# Side-chain substitutions in a nanobody against a BolA protein

The starting design is a nanobody (VHH) modelled against a BolA-family transcriptional regulator from Roseibium hamelinense. It sits with CDR3 along a helical stretch of the target and CDR2 facing acidic loops, with framework residues also joining in. Every structure here, and every gain, loss or tie, is estimated by computation rather than measured.

Target sequence: MSVKKTIETKLQEQFAPVHLNVIDESENHRGHGGWREGGETHFRVQIASTAFDGMSRVNRHRAINDVLAQELQDGVHALAIEARSPDEPDTRIR

Starting nanobody: QVQLVESGGGLVQAGGSLRLSCAASGFTFSEETMHWYRQAPGKEREWVAAIRPGSGKAHYADSVKGRFTISRDNAKNTVYLQMNSLKPEDTAVYYCNVLIRKRPFVFRQYWGQGTQVTVSA

Structure prediction before any mutation:
Amino acid sequence: MSVKKTIETKLQEQFAPVHLNVIDESENHRGHGGWREGGETHFRVQIASTAFDGMSRVNRHRAINDVLAQELQDGVHALAIEARSPDEPDTRIR
Amino acid sequence: QVQLVESGGGLVQAGGSLRLSCAASGFTFSEETMHWYRQAPGKEREWVAAIRPGSGKAHYADSVKGRFTISRDNAKNTVYLQMNSLKPEDTAVYYCNVLIRKRPFVFRQYWGQGTQVTVSA
């Protein structure tokens, strides 16, 4: 099972998001001749969940990092988190 | 104990309508956001709609916006999904779901057993 799929599964189980998009940004550097098997080192997580209602940005990031601690230890180098309550505007589209 | 029981599924022709119900017990229904998910054969379970407590504000997956309406009746501890303009791709087992906070950062999902919706061409 891929790292992307593992991240998706863990976040779905823990937060029941109304929106979840996990993007492997490592593939943006897929070059001819230089592309590496097993990238999956840089991810963007876009997540909307009622679990985040009343949580500060810091606590939302803490909660997500706690869920994904194993992946961060095993090879995920960068994790960009966009976590919101469903009633908050989608800040990705500023 | 948390229990969610879905009903109202069935066989319907494309363009038709169905109304699903989910009877809930074992938690304070009026204080929780309720969800519908679905799982088509050979596919992963996907979120469909949510309805918040209090205001009753609803959220929908793009694939169902304008066709499905989620609603709730707190006096009956029941959440509904009105499905209109049904398409064959809406064929799935539909699940009721609630996410309950047990501790500040610990949540537990509860699922019903599901109700089958089949949309024939």

Numbering is sequential along each chain, with no antibody scheme. Target residues are labelled as such, and all others belong to the nanobody.

In CDR3, L99, F105 and F107 cover a patch that includes target F15, A16, A51 and M55, while Q109 hydrogen-bonds to the backbone of target Q12 and E13. In CDR2, R52 forms salt bridges with target D53 and D87, and K57 also pairs with that D87. T33 in CDR1 rests against target T50. From the framework, Y37 hydrogen-bonds to target Q12, E44 pairs with target K5, and W47 lies against target V18.

Each mutant is built on the running best and compared with it.

## The CDR3 loop

P104→D with F105→Y ranks about level with the starting design, which stays the running best. Position 104 only grazes target M55 either way. The tyrosine keeps the phenylalanine's contacts with target M55 and N59 and adds target A63, to no evident benefit.

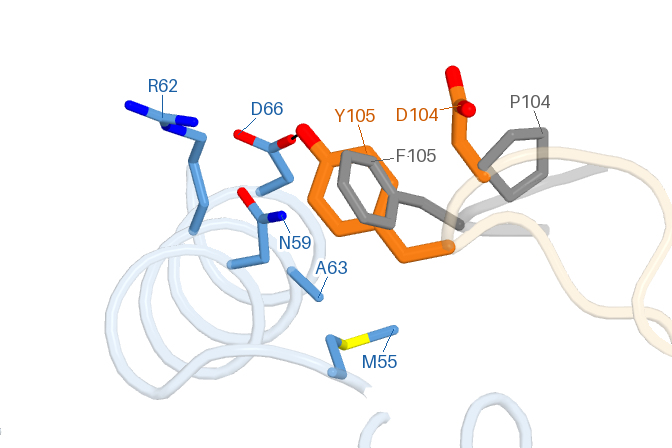
F105→Y and P104→D near target M55, N59 and A63, with old side chains in gray, new ones in orange and target residues in blue. The close-ups each come from a single predicted structure, whose polar contacts are dashed; the text counts only contacts that most of the models share.

The combination of E32→N, K102→I and F107→R is expected to help, and becomes the running best. Positions 32 and 102 have no lasting target contact before or after. R107 gives up the phenylalanine's contacts with target A51 and M55, but keeps target F15 and gains a backbone hydrogen bond and packing with target Q14. Arginine's long stem can lie against a surface while its charge stays solvated.

Elsewhere, T33 gains a hydrogen bond to target T50, L99 reaches target Q14, and F105 leaves target M55. R107 is the visible change, but the credit belongs to the trio.

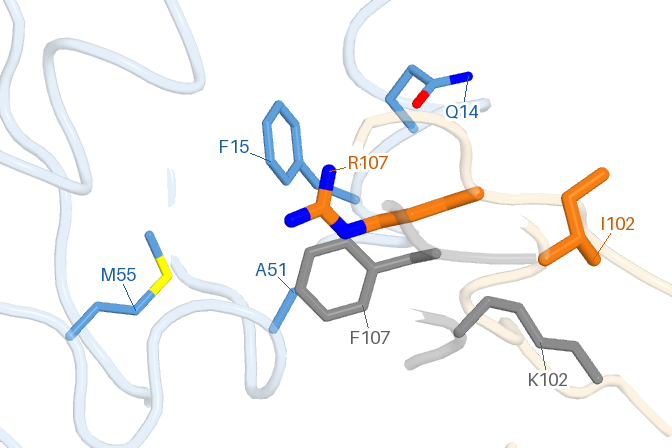
F107→R and K102→I, with target Q14, F15, A51 and M55.

Next, N97→I with L99→P ranks far worse, and the complex cannot be modelled reliably. N97 has no stable contact to lose, whereas L99 covers target Q14, F15 and A16. Proline would shorten that reach and constrain the backbone, making it the likelier cause.

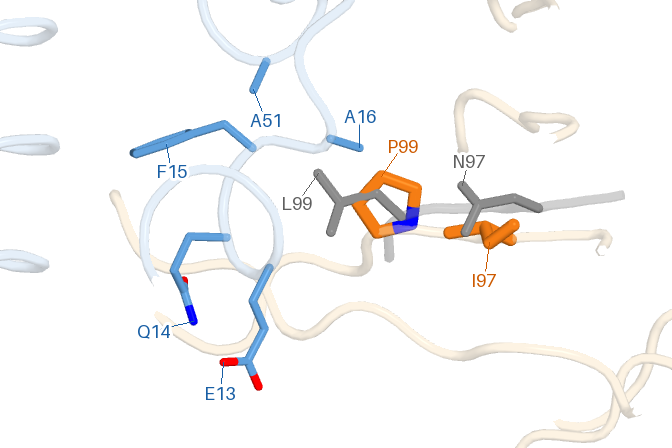
L99→P and N97→I beside target Q14, F15 and A16.

## CDR2 and the neighbouring loops

R52→Q, F105→W and R107→P together are predicted to destabilize the complex severely, leaving no trustworthy placement. Glutamine cannot make R52's salt bridges to target D53 and D87, tryptophan adds bulk where F105 only brushes target Q14, and proline may disrupt R107's backbone hydrogen bond to that glutamine. These effects cannot be separated.

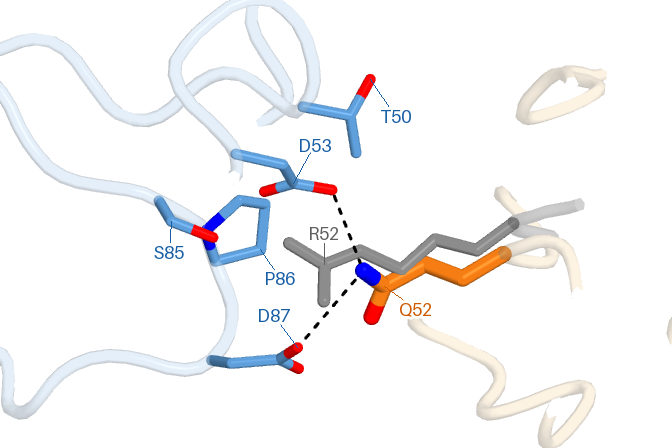
R52→Q with target T50, D53 and D87.

Pairing F105→W with R107→L ranks worse. W105 finds target N59 and R62, and R101 gains a hydrogen bond to the backbone of target D53. L107, however, keeps target F15 while losing target Q14. Also gone are L99's contact with target Q14 and the hydrogen bonds from T33 to target T50 and from Q109 to target Q12. The new contacts apparently do not repay these losses.

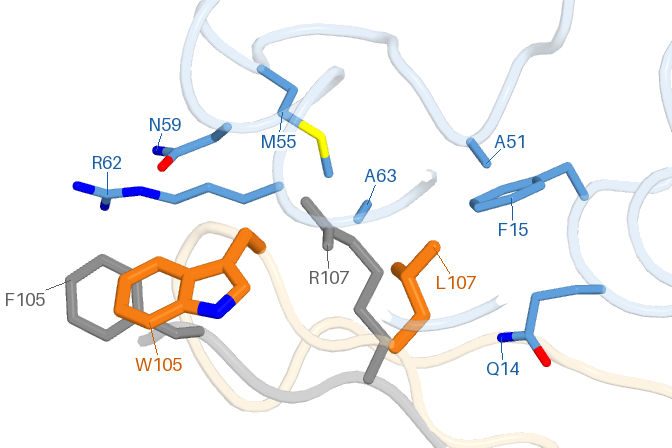
F105→W and R107→L near target Q14, F15, N59 and R62, with the old binder laid onto the new pose.

The mutant carrying A50→L and N97→K is expected to hurt. L50 reaches target V18 and T50, where alanine only skims the valine, and K97 lightly touches target Q12, E13 and A16. H59, F105 and R107 gain contacts too. But T33 again loses its hydrogen bond, L99 leaves target Q14, and R107 leaves target F15. The extra bulk may be nudging the nanobody out of its seat.

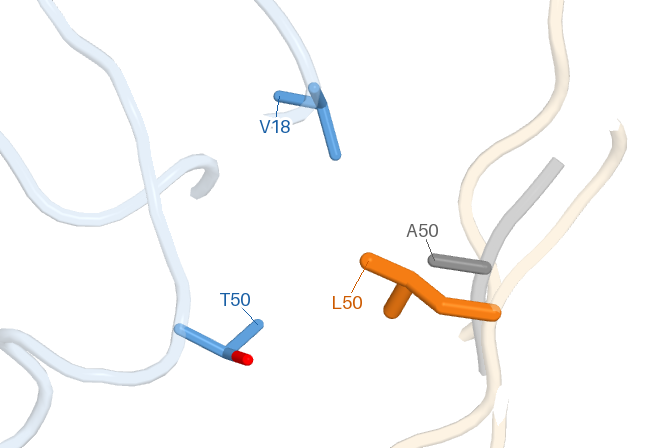
A50→L facing target V18 and T50.

With T33→E and R52→L, the design ranks far worse and has no dependable pose. Both original residues touch target T50. Glutamate replaces a compact hydrogen-bonding group with a longer, negative one near an acidic part of the target, while leucine removes the salt bridges. Either could contribute.

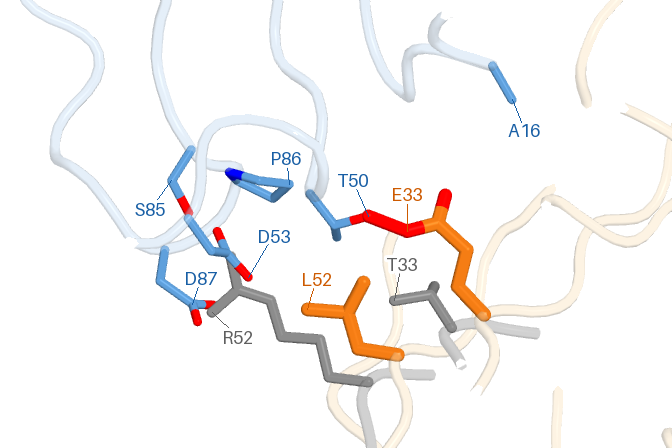
R52→L and T33→E around target T50, D53 and D87.

A large destabilization is predicted for R52→Y, V106→L and R107→Y, again without a credible complex. V106 is marginal to the interface. The tyrosines put rigid rings where flexible arginines meet target T50, D53 and D87 on one side and target Q14 and F15 on the other, so poor fit is plausible.

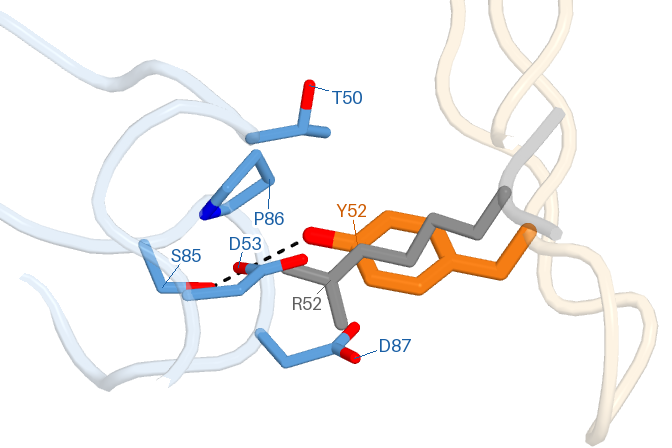
R52→Y with target T50, D53 and D87.

## Around target A16, T50 and D66

H35→F with V106→L is predicted to stabilize the complex, and both are carried forward. Histidine hardly reaches target A16, whereas phenylalanine settles against it, a sensible nonpolar partner for a methyl group. Position 106 only brushes target Q14 with either side chain. The contacts point to F35, although it is not tested alone.

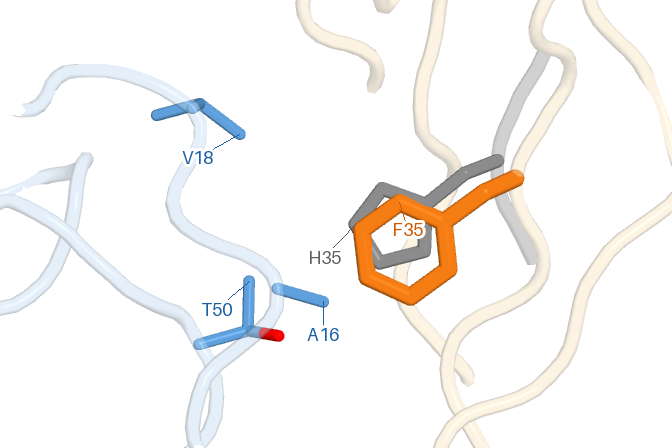
H35→F near target A16, V18 and T50.

R52→T plus F105→K ranks better and becomes the running best. T52 keeps contact with target T50 but gives up the salt bridges to target D53 and D87, and E44 loses its pairing with target K5. Meanwhile K105 lies against target D66 and forms a salt bridge with it, where phenylalanine made only glancing contact.

The new charge pair may drive the gain, or the compact threonine may fit better. Either way, R52's salt bridges are dispensable here, which cautions against blaming the earlier setbacks on their loss alone.

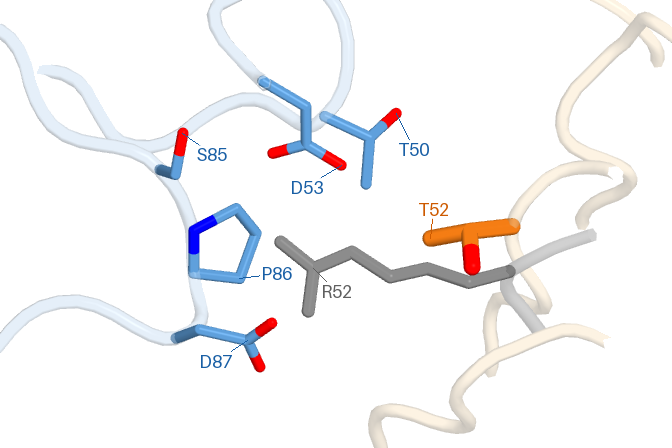
R52→T with target T50, D53 and D87.

Together, T52→S and L99→I are expected to hurt badly, with no reliable pose remaining. Serine removes a methyl group from the residue touching target T50. Isoleucine moves the branch closer to the backbone in the residue covering target Q14, F15 and A16. Such conservative substitutions suggest that shape matters at one or both sites.

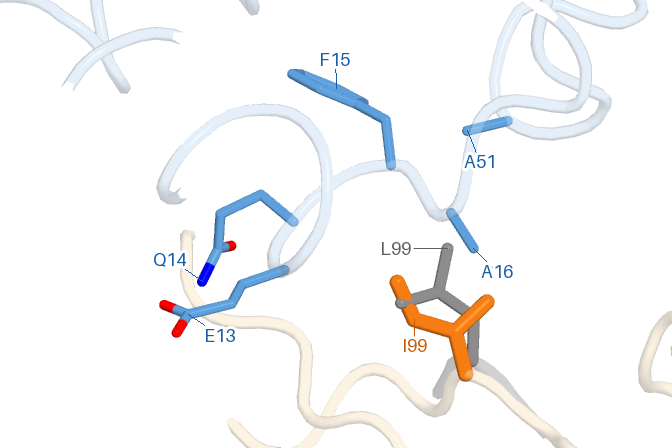
L99→I beside target Q14, F15 and A16.

T33→L with L106→T ranks far worse. L33 touches target T50 and A51 but cannot supply threonine's side-chain hydrogen bond to the former. Position 106 stays in slight contact with target Q14. The lost bond is a reasonable suspect, though the contacts alone hardly explain so large a drop.

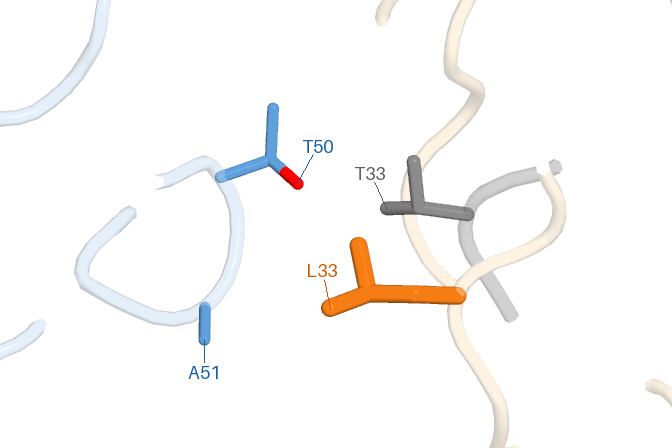
T33→L against target T50 and A51.

## Along target Q12 to A16

L99→D combined with Q109→W is predicted to be strongly destabilizing, and the placement becomes uncertain. Aspartate brings a charge to the largely nonpolar spot by target F15 and A16. Tryptophan replaces the slim amide that hydrogen-bonds to the backbone of target Q12 and E13. Both look like chemical mismatches.

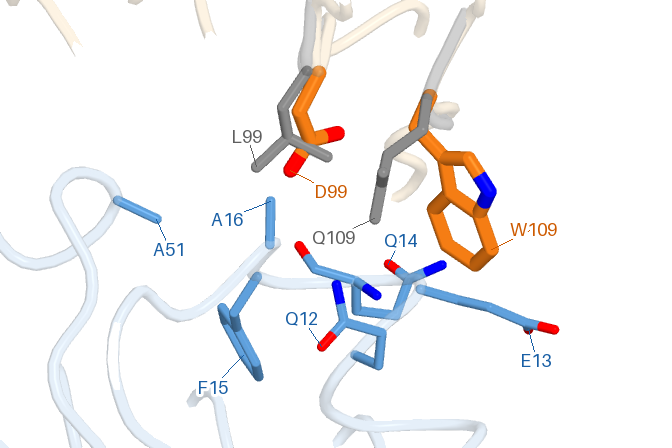
L99→D and Q109→W along target Q12 to A16, with the mutant laid onto the earlier design's pose.

For K105→Y with Q109→N, the ranking is far worse and no convincing pose emerges. Tyrosine cannot form the salt bridge to target D66. Asparagine keeps the amide but is one carbon shorter, and may fall short of the target backbone.

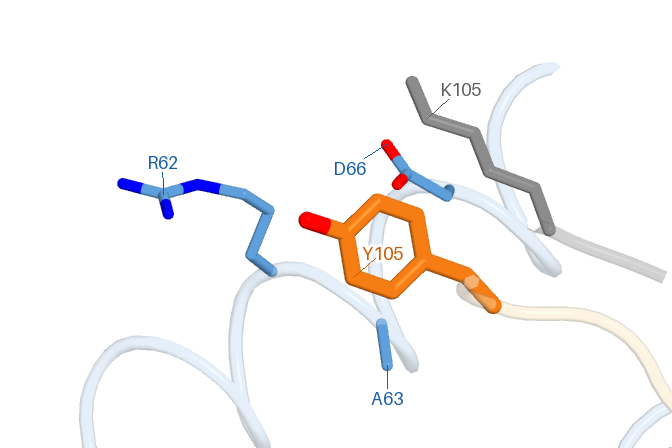
K105→Y near target R62, A63 and D66, with the mutant laid onto the earlier design's pose.

The triple substitution L99→P, K105→G and R107→K is expected to hurt greatly, and the nanobody shifts. P99 retains only target A16, G105 loses target D66, and K107 trades target Q14 and F15 for a backbone-to-backbone hydrogen bond with target E13. T33 leaves target T50, and F35 slides from target A16 to V18. New contacts from W47 to target P86 and from H59 to target D53 apparently cannot compensate.

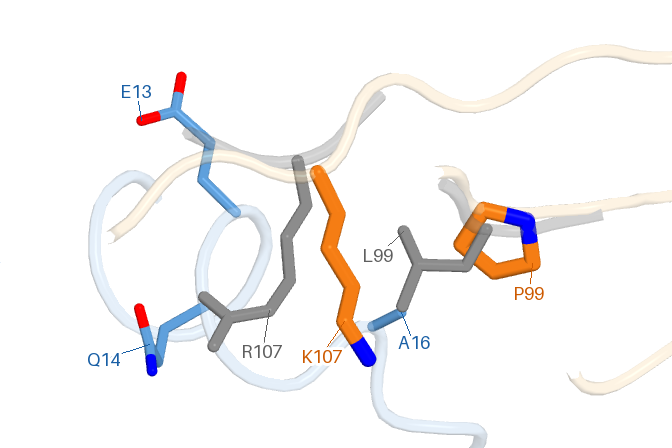
R107→K and L99→P near target E13, Q14 and A16, with the old binder laid onto the new pose.

K57→Y with Q109→K ranks far worse, with no pose that can be trusted. Tyrosine removes the salt bridge to target D87. Lysine can donate hydrogen bonds, but may not reproduce glutamine's geometry against the backbone of target Q12 and E13.

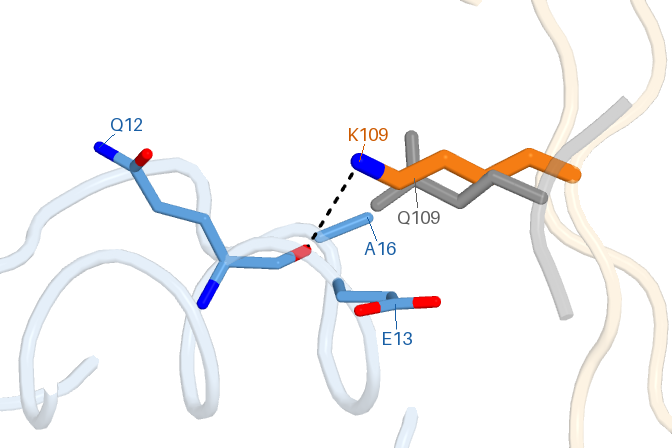
Q109→K beside target Q12, E13 and A16.

## The whole interface

The overall best carries E32→N, H35→F, R52→T, K102→I, F105→K, V106→L and F107→R. It ranks far better than the start, and its interface is predicted with confidence.

Final nanobody: QVQLVESGGGLVQAGGSLRLSCAASGFTFSENTMFWYRQAPGKEREWVAAITPGSGKAHYADSVKGRFTISRDNAKNTVYLQMNSLKPEDTAVYYCNVLIRIRPKLRRQYWGQGTQVTVSA

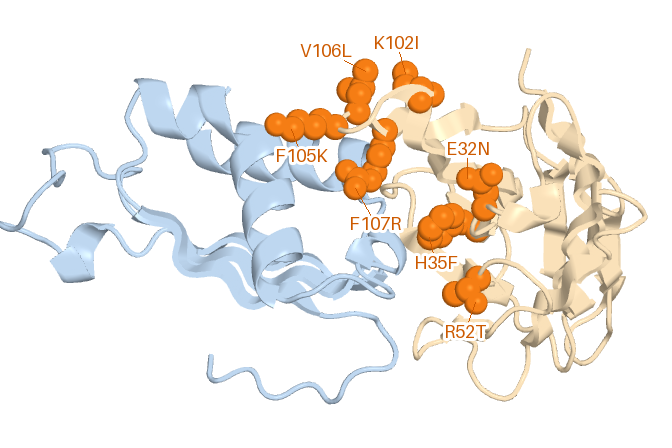
The final complex, with the target in pale blue, the nanobody in pale orange and the side chains that differ from the start as orange spheres.

Since every mutant combines substitutions, preferences at single positions are inferences. At the centre, the predictions favor nonpolar cover for target F15 and A16, supplied by leucine at 99 and phenylalanine at 35. Around that, they favor arginine at 107 against target Q14 and F15, glutamine at 109 for the backbone of target Q12 and E13, and compact threonines at 33 and 52 for target T50.

At the edges, lysines at 57 and 105 match target D87 and D66. Y37, W47 and H59 complete the interface at target Q12, V18 and P86, though none is varied.

The predictions argue against proline in the contacting stretch of CDR3, replacing L99 or Q109 even with close relatives, and adding bulk at 33 or 50. Extra contacts tend not to pay when they cost the hydrogen bond to target T50 or the fit along target Q14 and F15.